The target was an Rrf2 family transcriptional regulator from unclassified Chloroflexota.

Target sequence: MRISTKGEYGIRAMLDLAHHYGEGYIQSSDIAERHQIPENYLCQLLITLRKAGLIRSRRGPQGGHMLSRPPEQISMAAVVIALEGPVAPMSCAQEGIVHDCHLGEACAVREVWLQITEATEKILEETSFRSLLQREKEGLAIRN

Starting minibinder: DDLDVDEEDSDEYWATADRQKEERMAPVANLTGGDAERLRREARQAFIDEYNEWFKPVKKRHEARKAERRARRAQ

Backbone model:
Amino acid sequence: MRISTKGEYGIRAMLDLAHHYGEGYIQSSDIAERHQIPENYLCQLLITLRKAGLIRSRRGPQGGHMLSRPPEQISMAAVVIALEGPVAPMSCAQEGIVHDCHLGEACAVREVWLQITEATEKILEETSFRSLLQREKEGLAIRN
Amino acid sequence: DDLDVDEEDSDEYWATADRQKEERMAPVANLTGGDAERLRREARQAFIDEYNEWFKPVKKRHEARKAERRARRAQ
């Protein structure tokens, strides 16, 4: 499974907003500069995240973006689904989809892909942005 | 201000970024050695500059629409 540029940058943006939770609205230009993301691309991502209910946005010179709820209440799954759609390693592993796999719905290989999909969803659902912040803190402490 | 994107154009914007980023980053992604991280930063900056230049006509069109809407509301 590969994460697209959209997913990669969207997760970085959400993590930045989680770092600054409680500091008010954060401007897209500041996020873009901190994380080396094209600002015009980032602005489109933030619209998508706002439509998904994951951030709040405010227009004007004092405006910007913030998480819609505390980092512990936002899972990595919610962000990935908003940006990438349903999680599946192969198209035939998405529930209710029939594709040009010649083995069809009775395929034993499909059963394995469904198990992988379920495991991936569980990991993402169990990973909050608070836990991601904590993992970063532990990683920085290890490097020192 | 956030840039609104028409539904028809959204896939193009995502696909363009994926293509430009892959082109710039692939040659340096697996490099090792003392210069590897500098080369990755330079490639990423080149992608950022290229995407922003590509997007300028879209941004100009959007800013013109916003200005037209504001002018109509001001009577």

All structures and binding effects here were computed, and confirming them would take experiments.

## Step 1: F47→L

We begin in the binder's second helix, where F47 rested against target Y9 and P38. With leucine there, computed binding went down sharply. The variant could not be placed reliably, but leucine probably covered those rings less well than an aromatic side chain.

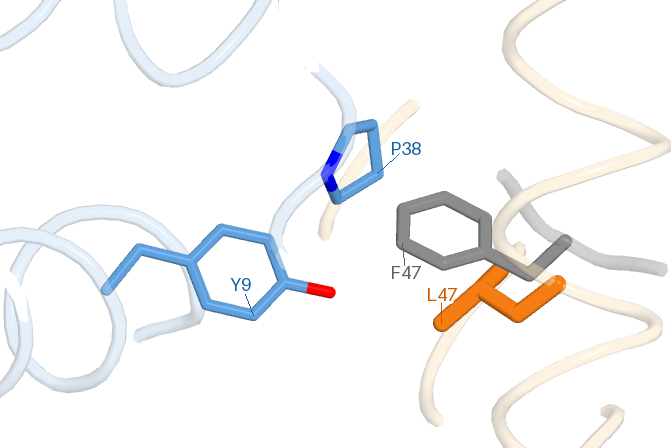
F47→L beside target Y9 and P38, with the old side chain gray, the new one orange and target residues blue. Only one of the repeated predictions is pictured each time, with dashes for its possible hydrogen bonds; only those that persist from model to model count as bonds in the text.

## Step 2: D9→N and K66→R

Neither D9, in the binder's N-terminal loop, nor K66, in its second helix, had a lasting target contact. The mutations were predicted to strengthen binding, and the variant became the current lead. Both new residues also lacked steady partners, yet binder L3 gained packing against target I47, R50 and S57. Any benefit was perhaps indirect.

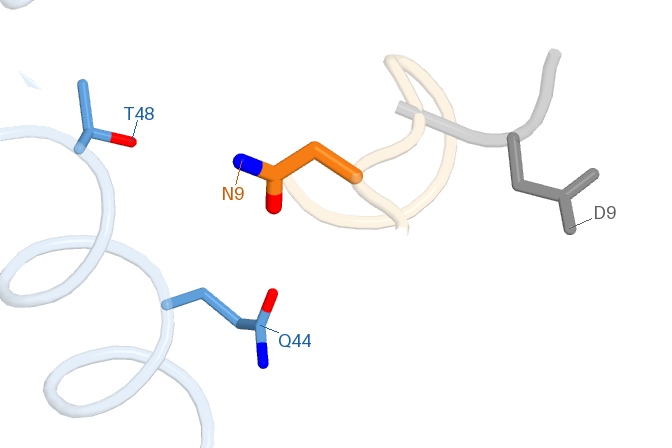
D9→N with target Q44 and T48, the old binder overlaid on the new pose.

## Step 3: D1→E and F55→K

Binder D1 hydrogen-bonded to target S28 and H65, while F55, in the second helix, lay against target N40 and Q44. This pair was far inferior by the score, and no dependable pose emerged. A flexible, charged lysine may have been a poor substitute for the flat ring, though D1→E could also have contributed.

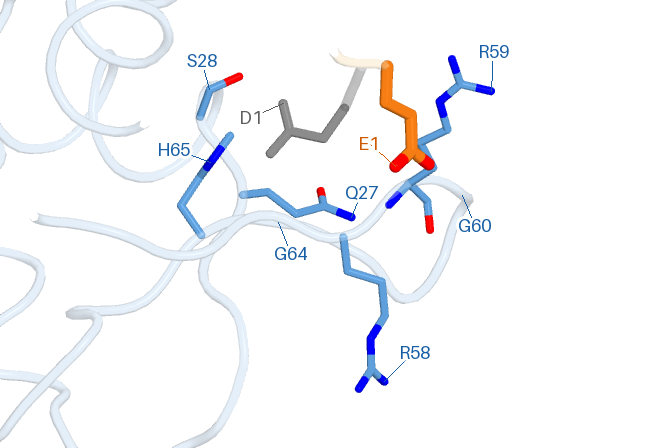
D1→E near target S28 and H65, the variant overlaid on the earlier pose.

## Step 4: D4→G and K21→R

Binder D4 formed a salt bridge with target R59; K21, in the first helix, formed one with target E8 and touched target Y9. Computed binding hardly moved, so the current lead stayed. Arginine kept its bridge and added hydrogen bonds to target T5 and Y9, but approached the positive target R12, while glycine lost D4's bridge. Gains and losses may have cancelled.

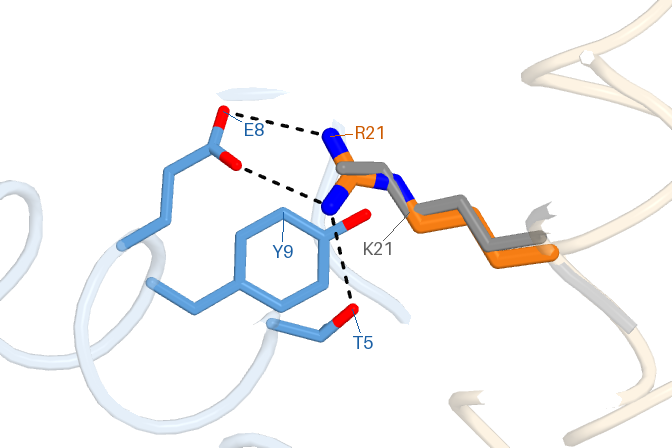
K21→R with target T5, E8 and Y9.

## Step 5: L3→E

Back in the loop, binder L3 nestled against target I47, R50, S57 and H65. Glutamate was expected to reduce affinity. It only grazed target R59, and the salt bridges from binder D4 to target R59 and binder E7 to target K51 disappeared. The greasy leucine seemed to help seat the loop.

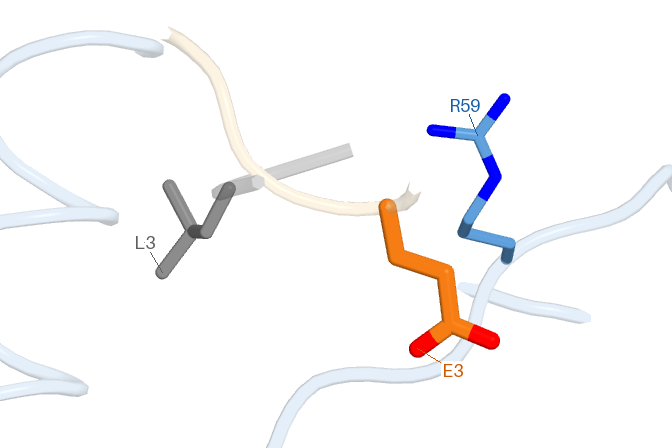
L3→E with target R59, the old binder overlaid on the new pose.

## Step 6: D1→H and A17→K

Binder D1 still bonded to target S28 and H65, and A17, in the first helix, sat against target Y41. Together the mutations were predicted to weaken binding greatly. The pose was uncertain. Lysine may have been too long for alanine's space, but its effect was not separated from the histidine's.

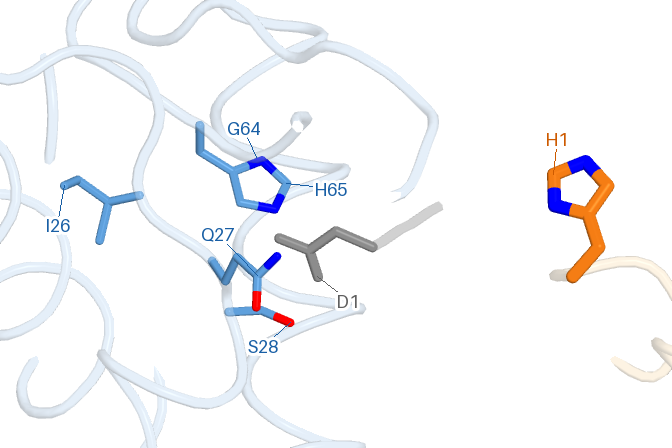
D1→H near target S28 and H65, the variant overlaid on the earlier pose.

## Step 7: E22→D and Y51→F

E22, in the binder's first helix, had no regular partner; Y51, in the second, contacted target P38, N40 and Y41. The result was inferior by the score. Phenylalanine kept those neighbours and aspartate gained a salt bridge to target R2, so the local contacts did not explain the decline. Farther away, binder L3 lost much of its packing.

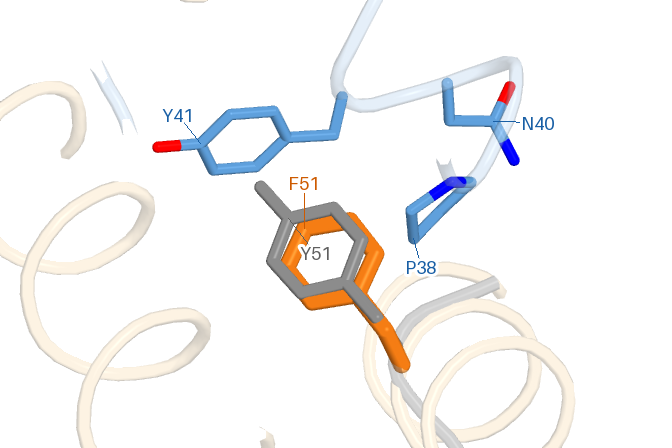
Y51→F with target P38, N40 and Y41.

## Step 8: V5→L and W14→L

Binder V5 only brushed target I47, whereas W14, in the first helix, spread across target K6, Y41, Q44 and L45. Computed binding went down steeply. L14 reached only K6 and Y41, L5 found no steady contact, and binder L3 lost packing too. Losing the broad indole ring was the likelier cause.

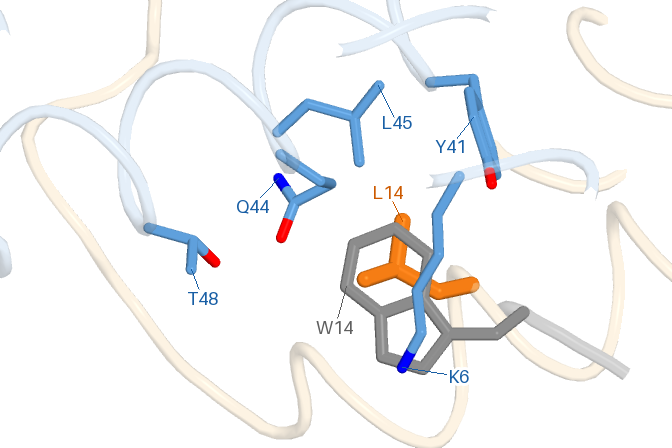
W14→L with target K6, Y41, Q44 and L45.

## Step 9: K21→F and F55→I

Here binder K21 gave up its place by target E8 and Y9, and F55 its place on target N40 and Q44. A large reduction in affinity was expected, with no trustworthy pose. Either the lost charge or the swap of a ring for a branched side chain could have been responsible.

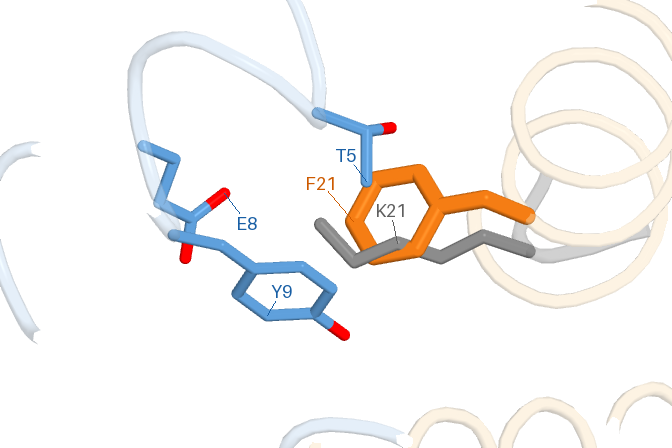
K21→F with target T5, E8 and Y9.

## Step 10: Y13→E

Y13, in the binder's first helix, leaned on target Q44. This single mutation was superior by the score and gave us a new current lead. Glutamate itself made no lasting contact. Instead, binder E7 gained a backbone hydrogen bond to Q44 and binder E8 settled against target I47 and K51, while L3 and D4 lost contacts. Removing the bulky ring may have let the loop rearrange favorably.

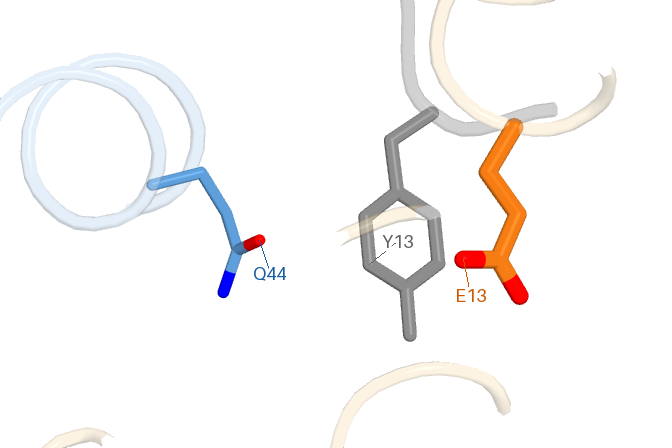
Y13→E with target Q44.

## Step 11: D1→S and F55→L

By now binder D1 only skimmed target R59, while F55 still covered target N40 and Q44. The pair was predicted to weaken binding. Serine had no stable partner, leucine touched only N40, and binder E8 slipped off target K51. Again a design without a ring at position 55 had fallen behind, suggesting that shape mattered there.

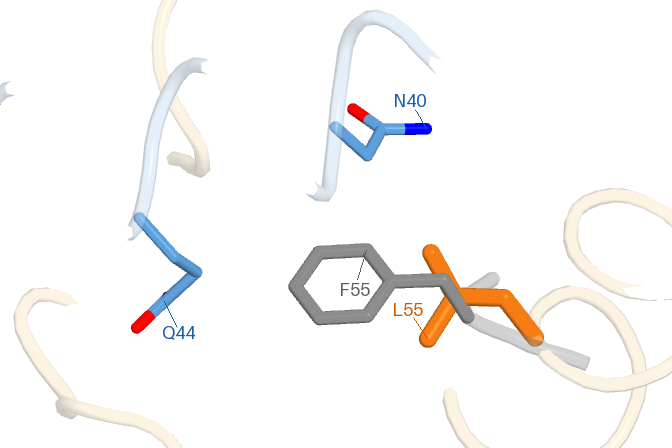
F55→L with target N40 and Q44.

## Step 12: D18→Y and R41→K

D18, in the binder's first helix, hydrogen-bonded to target T5; R41, in the second, had a backbone hydrogen bond with target Q36. Computed binding went down a long way, and the complex could not be modelled with confidence. Crowding by tyrosine was plausible, since lysine largely preserved arginine's chemistry.

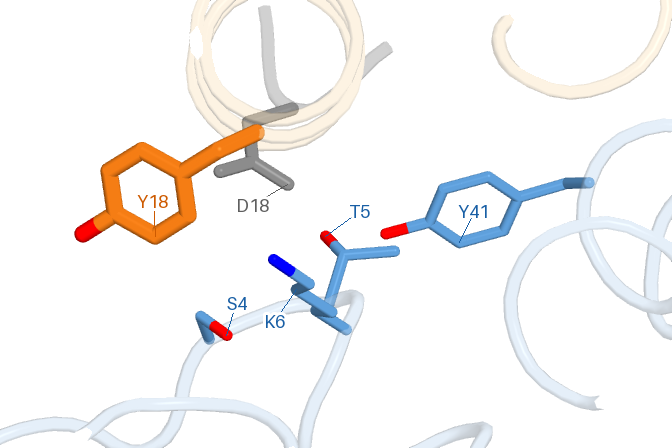
D18→Y with target S4, T5, K6 and Y41.

## Step 13: D2→S and R44→I

Binder D2 made a salt bridge with target R50, and R44, in the second helix, both bonded to and lay against target Q36. Expected affinity was essentially unchanged, and neither mutation was kept. Serine lost the bridge and isoleucine scarcely reached Q36, so these exposed polar contacts apparently contributed little.

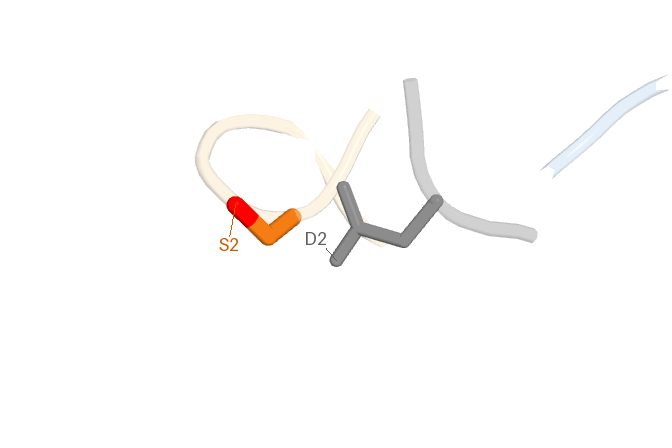
D2→S, the old binder overlaid on the new pose, with no target residue near enough to draw.

## Step 14: K21→F and R41→K

Two earlier mutations now met, at binder K21, which contacted target T5, E8 and Y9, and binder R41, which bonded to target Q36. The variant scored level with the current lead, which remained in place. Phenylalanine kept the packing on T5 and Y9 without the salt bridge, and lysine made only faint contact with Q36. This tolerance pointed toward F55→I in step 9 and D18→Y in step 12 as the costly changes, although the partner mutations and, for step 9, the background differed.

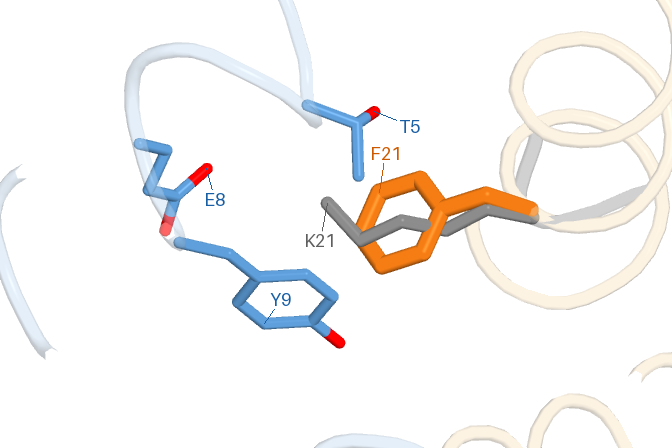
K21→F with target T5, E8 and Y9.

## Step 15: D2→L and I48→T

Binder D2 was paired with target R50, and I48, in the second helix, fitted against target Q36, I37 and P38. These mutations were expected to reduce affinity. Leucine lay against target R59, while threonine retained only P38. Since D2's bridge had seemed dispensable in step 13, the smaller, more polar threonine was the stronger suspect.

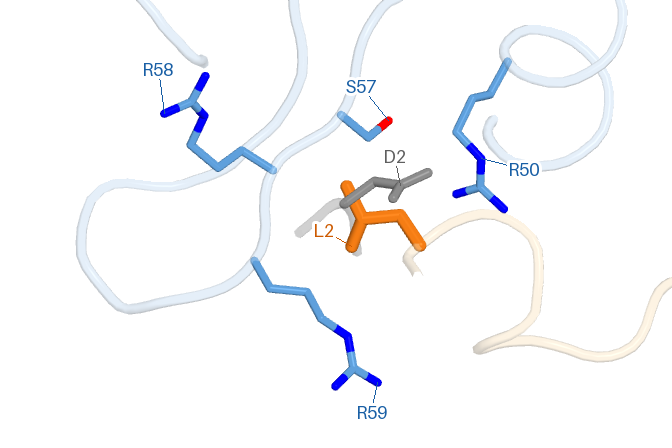
D2→L with target R50, S57, R58 and R59.

## Step 16: D1→E

Binder D1, in marginal contact with target R59, was now mutated alone. No real change in binding was predicted, and aspartate stayed. Glutamate found no consistent partner. That cast suspicion on F55→K in step 3, though D1 had been more engaged then.

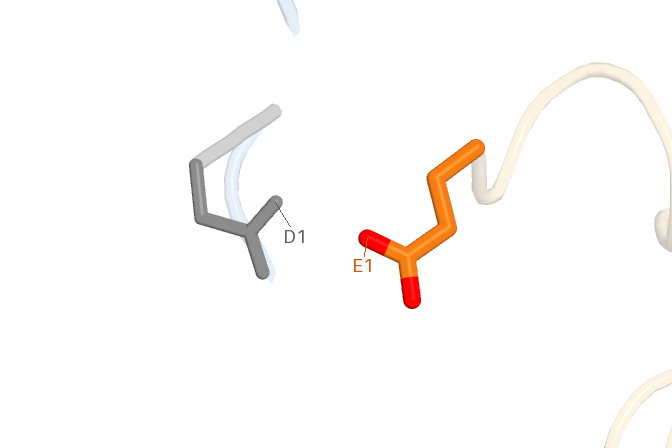
D1→E, the old binder overlaid on the new pose, with no target residue close enough to show.

## Step 17: F47→W and F55→Y

Binder F47 rested on target Y9 and P38, and F55 on target N40 and Q44. Computed binding went up, making this the current lead. Tryptophan kept both neighbours and tyrosine kept N40. Binder D18 switched its hydrogen bond from target T5 to Y41, and binder K21 lost its bridge to target E8. A broader ring at 47 or a hydroxyl beside polar N40 might have helped, but neither mutation was tested alone.

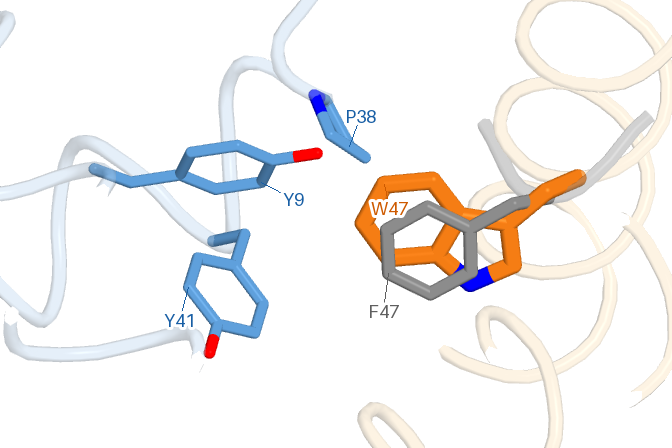
F47→W with target Y9, P38 and Y41.

## What the predictions favored

The design from step 17 was the best overall, with a confidently modelled interface and far stronger predicted binding than the start. It carried D9→N, Y13→E, F47→W, F55→Y and K66→R.

Final sequence: DDLDVDEENSDEEWATADRQKEERMAPVANLTGGDAERLRREARQAWIDEYNEWYKPVKKRHEARRAERRARRAQ

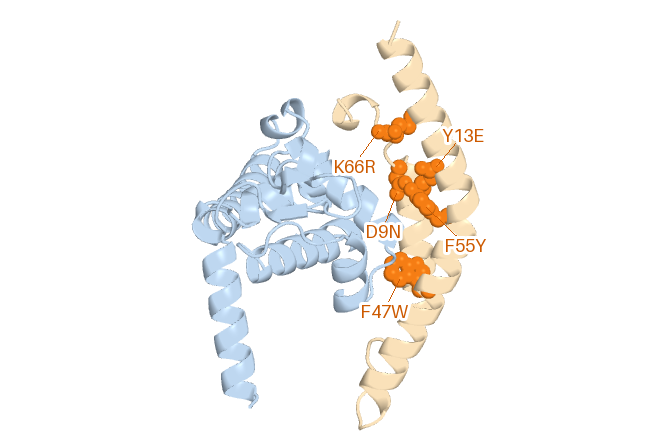
The final complex, with the target pale blue, the binder pale orange and side chains that differ from the start as orange spheres.

So what did this target want? The predictions favored aromatic side chains along the binder's helices: W14 over target K6, Y41, Q44 and L45, W47 on Y9 and P38, Y51 on P38, N40 and Y41, and Y55 on N40. Around these, they appeared to prefer small A17 against target Y41, compact polar D18, and hydrophobic I48 by target Q36 and P38. In the loop, they favored leucine over glutamate at binder position 3, while acidic D2, D6 and E8 met the target's basic R50, K51 and R59.

Binder positions 21, 41 and 44 seemed tolerant, and position 13 did better with glutamate than with tyrosine. The changes to avoid, by these predictions and with most evidence coming from paired mutations, were adding bulk at 17 or 18 and replacing the rings at 14, 47 or 55 with non-aromatic side chains.